User: The target is a NIF system FeS cluster assembly NifU N-terminal domain-containing protein from unclassified Candidatus Pelagibacter.

Target sequence: MIDAKIIKIALNAKYNKLLSDYDFEITKKNKTCGDLITIRLNNKKKTTLTYDAKSCFFTKAAAEILSKNISKYNLAQLKDLKDEIRSYFKSGNKKISKNLKPFEIILNKKYKMRKDCILLPISAVIEVLDVKR

Starting minibinder: MSDVEVLAELLREEEGEEVARLIVEYARSQGKRRADDLVELLRFPIGKDDPEVERFARKFERRVRRARAQ

Backbone model:
């Protein structure tokens, strides 16, 4: 069903709390399963990401992994990350790239049905950083 | 035998001791005790529409019915 490491990430999350000092906030909903996430991004000195997820363990785990690694990604890299995750679950032809490496624990073909859960926090950050809209 | 104890037993058999402990601990933290609520807990945080989760949920429901019949 689910790797214990994924459950531990979701339940022992350090960034699953909304910090009051932030530059951007968005709430995003997964229309398929009803998962809900609010993210807060502070982009002043060091990019920091915090979140509040009312969601499955896969969304919580993906959000935590993203938060721990957020300083490694600019907007273009986050868009690539999203596309690489989609491609991984669609065809399975790609090896685990440098971009995907932090997410390796949740990148297993048996989690194909959890793709949208995994993508939700990533999509939220992309949307909030795409501020010229 | 309580519904949570039935869940714990089945999880230990199918997923192992560590997953069983983590999921039971989570269920208790959410105040979920009855079979109907535990089934929803399995479907929501782990995976709605997952055939493996549904198969497990059906096994769990059958064991609860057997335990109550005794």
């Amino acid at each position: 069903m689910i790797d214990a490491k994924i459950i531990k990430i979701a339940l022992n999350a350090k960034y699953n709390k909304l910090l009051s000092d932030y530059d951007f906030e968005i709430t995003k909903k997964n229309k398929t399963c009803g998962d809900l996430i609010t993210i807060r991004l502070n982009n002043k000195k060091k990019t920091t990401l915090t979140y509040d997820a009312k969601s499955c363990f896969f969304t919580k785990a993906a959000a935590e992994i993203l938060s721990k690694n957020i300083s490694k990604y600019n907007l273009a890299q986050l868009k690539d990350l999203k596309d690489e995750i989609r491609s991984y679950f669609k065809s399975g032809n790609k090896k685990i790239s440098k971009n995907l490496k932090p997410f390796e624990i949740i990148l297993n073909k048996k989690y194909k049905m959890r793709k949208d859960c995994i993508l939700l926090p990533i999509s939220a950050v992309i949307e909030v950083l795409d501020v010229k809209r | 035998m309580s519904d949570v104890e039935v869940l714990a037993e089945l999880l230990r058999e199918e997923e192992g001791e560590e997953v069983a402990r983590l999921i039971v601990e989570y269920a208790r933290s959410q105040g979920k005790r009855r079979a109907d609520d535990l089934v929803e807990l399995l479907r929501f945080p782990i995976g709605k529409d997952d055939p493996e989760v549904e198969r497990f949920a059906r096994k769990f429901e059958r064991r609860v019915r057997r335990a109550r019949a005794q």

Reply: Every structure and change in binding described here is predicted, not measured.

User: Does the binder mutant with L11A and I46H outperform the starting design?

Reply: No, it is predicted to bind far worse. Binder Leu11 only grazes target Met1, but Ile46 packs against target Met1 and Phe57, a greasy spot that may suit polar histidine poorly. The mutant has no reliable pose to confirm this, so the start remains the current lead.

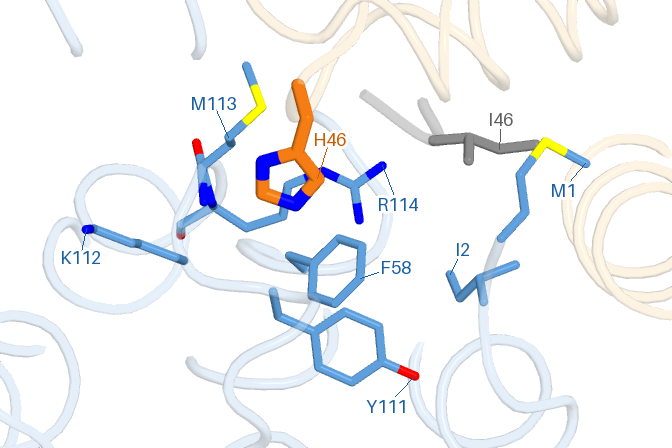
I46H, overlaid on the starting pose near target Met1 and Arg114, with the old side chain gray, the new orange and target residues blue. Here and below, any dashes link polar atoms that lie close in one sampled model; the text counts only contacts that most of the models share.

User: With V19I and Y26L, does the binder attach better?

Reply: No, predicted attachment is much weaker, with no dependable pose. In the lead, Val19 rests on target Ala4, and Tyr26 covers target Leu11 and Phe57. Isoleucine may crowd the first contact, or leucine underfill the second.

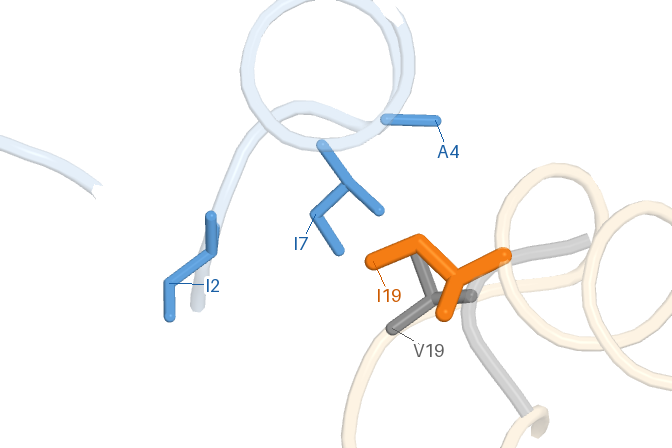
V19I beside target Ile2, Ala4 and Ile7.

User: Do K48R and P51K make the association less stable?

Reply: Yes, it is computed to be less stable, and the binder's placement is uncertain. Binder Lys48 has no steady partner, while Pro51 packs on target Met113. Lysine at 51 might disturb that packing or bring unwelcome positive charge near target Arg114.

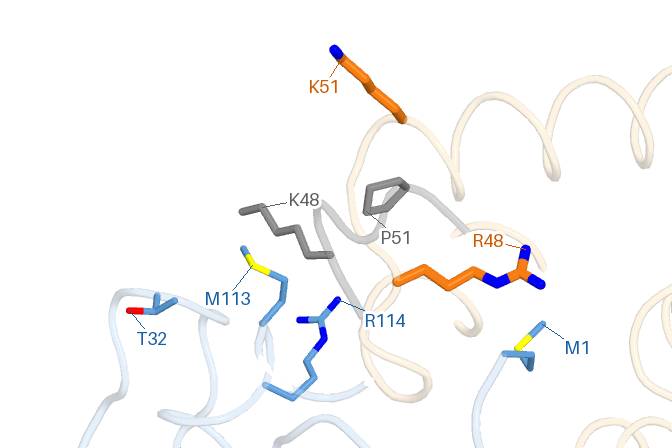
K48R and P51K near target Met113 and Arg114.

User: Does the F44Y, E52V mutant beat the current lead?

Reply: No, it underperforms in the predictions. Binder Phe44 packs on target Lys54 and Ser55; tyrosine adds a hydrogen bond to the Lys54 backbone. Val52 still touches target Met1 but cannot make glutamate's hydrogen bond. Binder Pro45 and Ile46 also lose target Phe57, which may outweigh the gain.

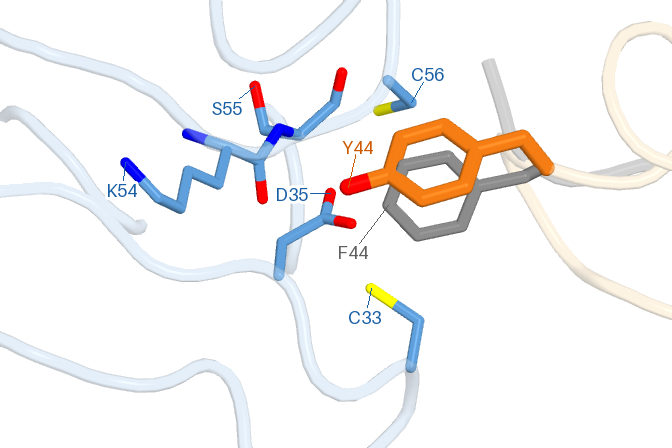
F44Y beside target Lys54, Ser55 and Cys56.

User: Is attachment better after L22Y and D50E?

Reply: No, it is expected to be far poorer, and no convincing pose emerges. Binder Leu22 fits among target Ala4, Ile7 and Lys8, where tyrosine may be too bulky. Binder Asp50 forms a salt bridge with target Arg114, which longer glutamate could misalign.

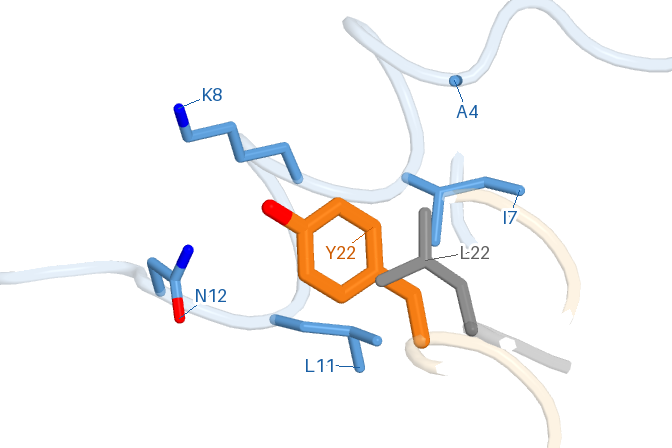
L22Y near target Ala4, Ile7 and Lys8.

User: Do E18I and F44I destabilize the complex?

Reply: Yes, predicted stability falls sharply, leaving the pose unresolved. Isoleucine cannot reproduce the salt bridge from binder Glu18 to target Lys8, a plausible cost, though replacing the binder's Phe44 ring against target Lys54 and Ser55 may contribute.

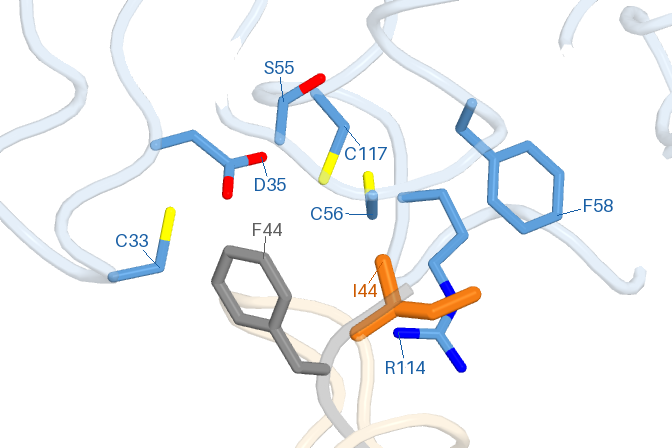
F44I near target Ser55 and Cys56.

User: Does the mutant carrying E15D and D49K outperform the lead?

Reply: No, its modelled binding is much worse, without a trustworthy pose. Binder Glu15 packs on target Met1 and hydrogen-bonds to its backbone, which shorter aspartate may not reach. Binder Asp49 merely brushes target Met113, so the effect of reversing its charge is unclear.

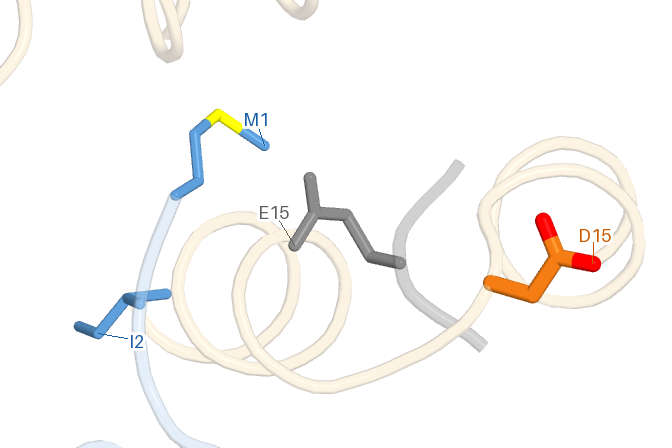
E15D, overlaid on the lead's pose beside target Met1 and Ile2.

User: Do I23T and P51W improve attachment?

Reply: No, the binder is predicted to attach less well, in a shifted pose. Binder Ile23 packs on target Ile7, whereas the smaller, polar threonine meets target Phe57. Trp51 fails to keep proline's contact with target Met113, and binder Pro45 loses its backbone hydrogen bond to Phe57.

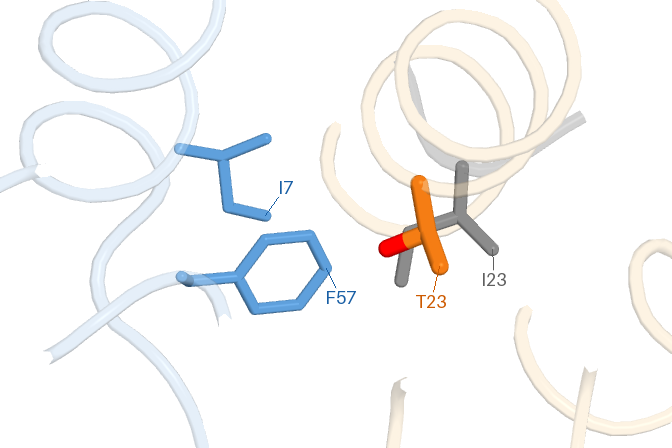
I23T with target Ile7 and Phe57.

User: Is the association less stable with L22Y and V53W?

Reply: Yes, computed stability drops. Of leucine's three target partners, Tyr22 keeps only Lys8, again suggesting a poor fit. Trp53 touches target Met1 as valine does, while binder Ile46 loses its backbone hydrogen bond to target Arg114.

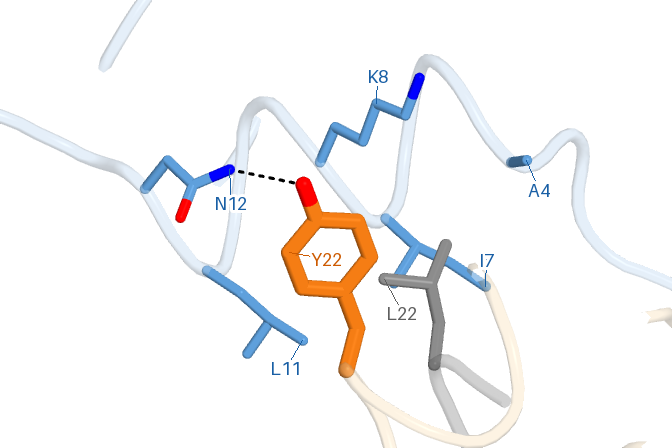
L22Y beside target Ile7, Lys8 and Leu11.

User: Does the L11R, D49E mutant bind better than the lead?

Reply: No, the prediction is far worse, with no settled pose. Binder Leu11 and Asp49 only skim target Met1 and Met113, respectively, so the contacts do not explain this.

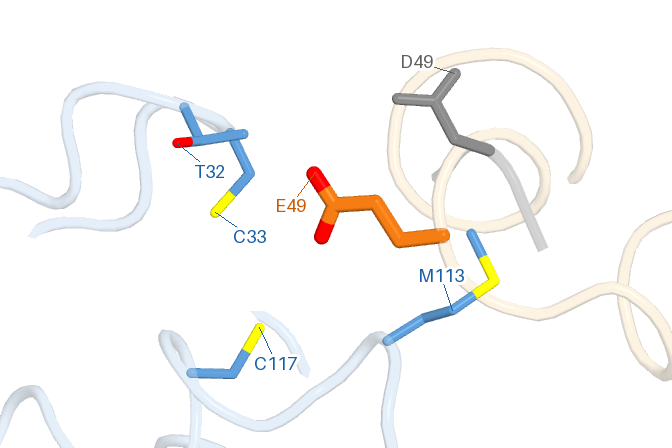
D49E, overlaid on the lead's pose near target Cys33 and Met113.

User: After P45E and D49G, does the binder attach better?

Reply: Yes, predicted attachment is far better. Glu45 keeps proline's packing and backbone hydrogen bond with target Phe57, and its negative charge adds a salt bridge to target Lys60. Gly49, like aspartate, hardly meets target Met113, but could relax the binder's loop. Either may help, and both carry forward in the new lead.

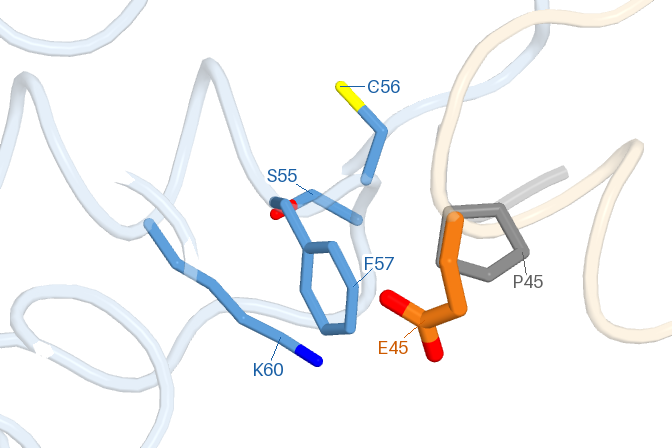
P45E with target Phe57 and Lys60.

User: Do F44Y and E45Q weaken the association?

Reply: No, modelled stability is about the same, so the lead stands. Neutral Gln45 gives up the salt bridge to target Lys60 but hydrogen-bonds to the target's Phe57 backbone. Tyr44 adds hydrogen bonds to target Asp35 and the Lys54 and Ser55 backbone. These may compensate, or the bridge may be dispensable.

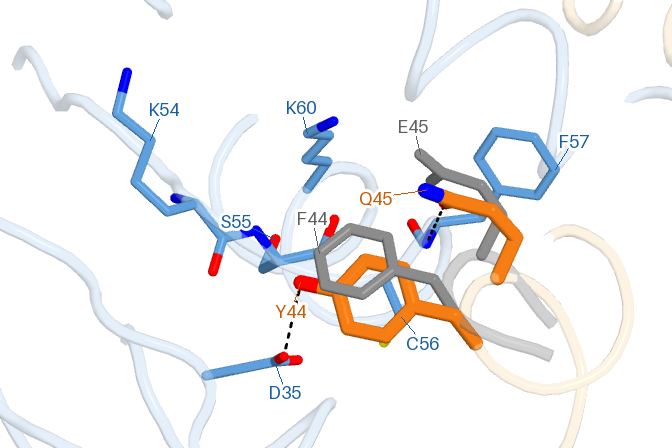
E45Q and F44Y near target Asp35, Ser55, Phe57 and Lys60.

User: Does the F44N, E52G mutant outperform the current lead?

Reply: No, they are predicted to perform alike, and neither substitution is kept. Asn44 largely gives up phenylalanine's packing on target Ser55, and Gly52 loses glutamate's hydrogen bond to target Met1. Neither original side chain seems essential in this lead.

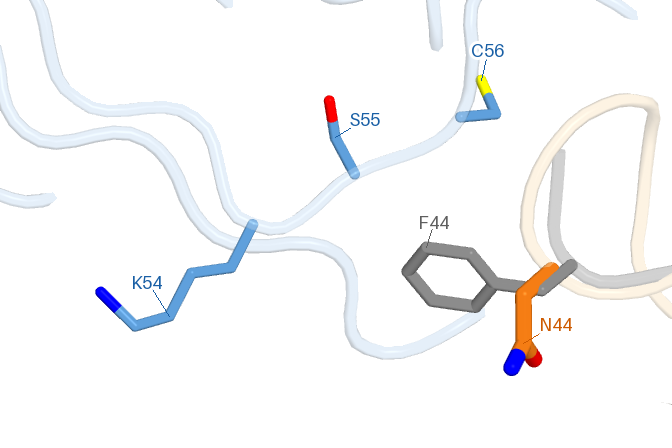
F44N near target Lys54, Ser55 and Cys56.

User: Is attachment stronger with V19Q and F44L?

Reply: No, it is computed to be much weaker. Gln19 trades valine's packing on target Ala4 for a hydrogen bond to the target's Ile2 backbone, while Leu44 leaves target Ser55. Since the Asn44 mutant tolerates losing that packing, the polar residue at 19 is the likelier cause.

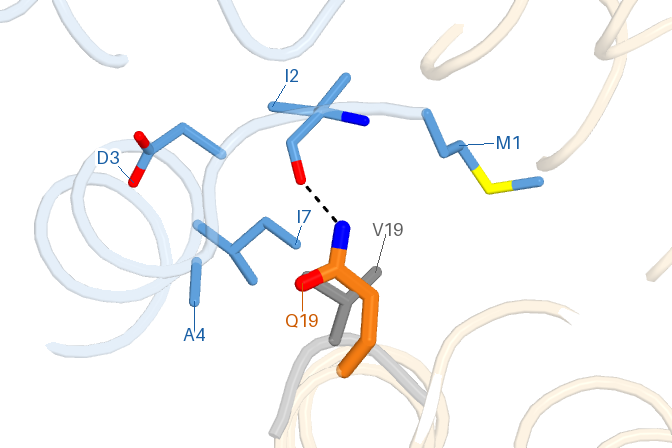
V19Q near target Ile2, Ala4 and Ile7.

User: Do I23V and F56M make the complex less stable?

Reply: Yes, markedly so in the predictions. Shorter Val23 scarcely reaches target Ile7, although Met56 retains phenylalanine's contact with target Met1. Binder Glu15 loses its hydrogen bond to Met1, and binder Asp50 its bridge to target Arg114, suggesting that altered packing unsettles other contacts.

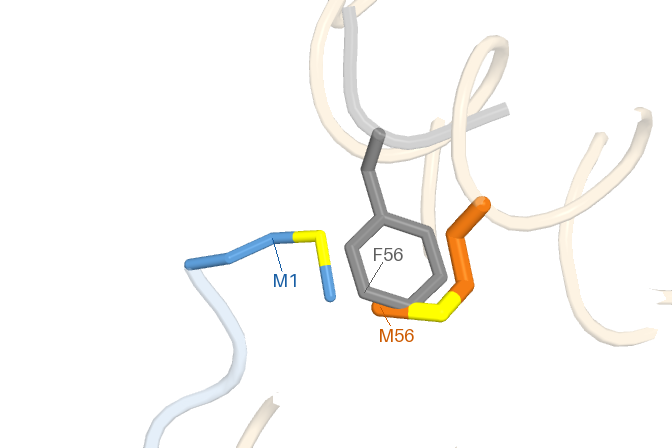
F56M against target Met1.

User: Does the mutant with L22M and E52P surpass the lead?

Reply: No, its expected binding is far worse. Met22 keeps target Ile7 and Lys8 but loses Ala4, and Pro52 lacks glutamate's hold on target Met1. The Gly52 mutant tolerates that loss, so proline distorting its helix or methionine fitting poorly seems more likely.

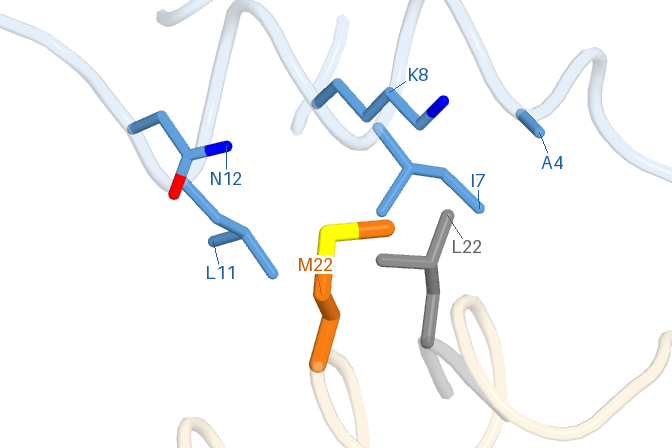
L22M near target Ala4, Ile7 and Lys8.

User: With E15Y and I46M, does the binder attach better?

Reply: Yes, it is predicted to attach better. Where binder Glu15 touches only target Met1, tyrosine's ring spans Met1, Ile2, Ala4 and Ile7, and its hydroxyl bonds to the Ile2 backbone. Met46 keeps target Ile2 and gains Phe57, giving up isoleucine's contacts with Met1 and Arg114. Binder Leu22 moves from target Ala4 and Ile7 to Leu11 and Asn12. Broader hydrophobic coverage may explain the gain, and the pair enters the lead together.

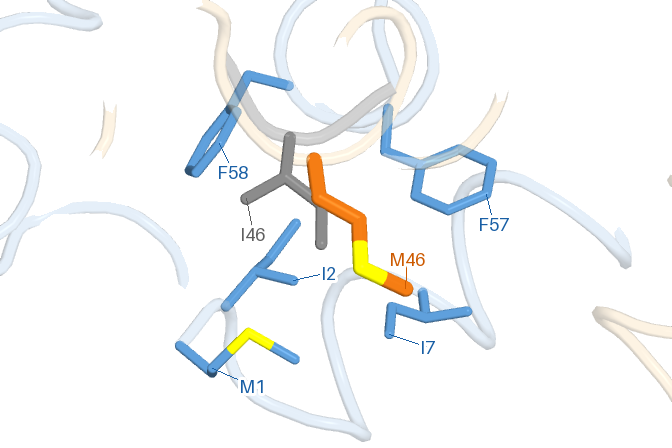
I46M near target Ile2 and Phe57.

User: Do E14F and V53L reduce the stability of the association?

Reply: No, predicted stability is about the same, so neither is adopted. Both new side chains pack on target Met1, which binder Glu14 and Val53 only graze, but binder Tyr15 loses its packing on target Ile2, perhaps cancelling the benefit.

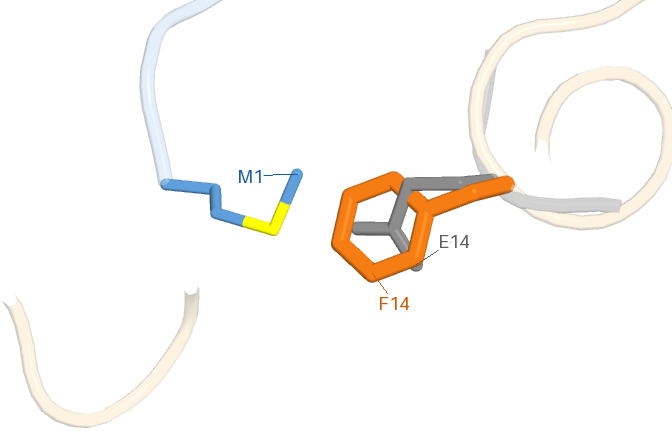
E14F beside target Met1.

User: Which design is best overall?

Reply: The one carrying E15Y, P45E, I46M and D49G, which is predicted to bind far better than the start, with a confidently modelled interface.

Final sequence: MSDVEVLAELLREEYGEEVARLIVEYARSQGKRRADDLVELLRFEMGKGDPEVERFARKFERRVRRARAQ

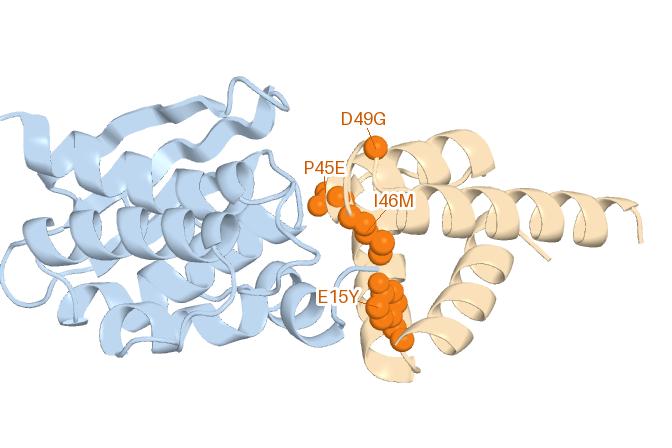
The final complex, with the target pale blue, the binder pale orange and side chains that differ from the start as orange spheres.

User: What does this target want from a binder?

Reply: The predictions favor hydrophobic coverage of the target's N-terminal stretch and Phe57, edged with complementary charges. On the binder, that means aromatic Tyr15 across target Met1 to Ile7, aliphatic Val19, Leu22 and Ile23 along the target's first helix, Tyr26 over Leu11 and Phe57, Met46 against Ile2 and Phe57, and Phe56 on Met1.

Acidic binder residues Glu18 and Glu45 pair with target Lys8 and Lys60, and position 45 also makes a backbone hydrogen bond to target Phe57. Glutamine there is tolerated alongside Tyr44. Binder positions 44 and 52 look more forgiving, and Gly49 suits the loop.

Because substitutions come in pairs, individual blame is tentative. Still, the predictions disfavor shrinking binder Ile23, replacing Val19 or Leu22 with larger or more polar residues, removing Glu18's charge, and placing aspartate at 15, histidine at 46 or proline at 52.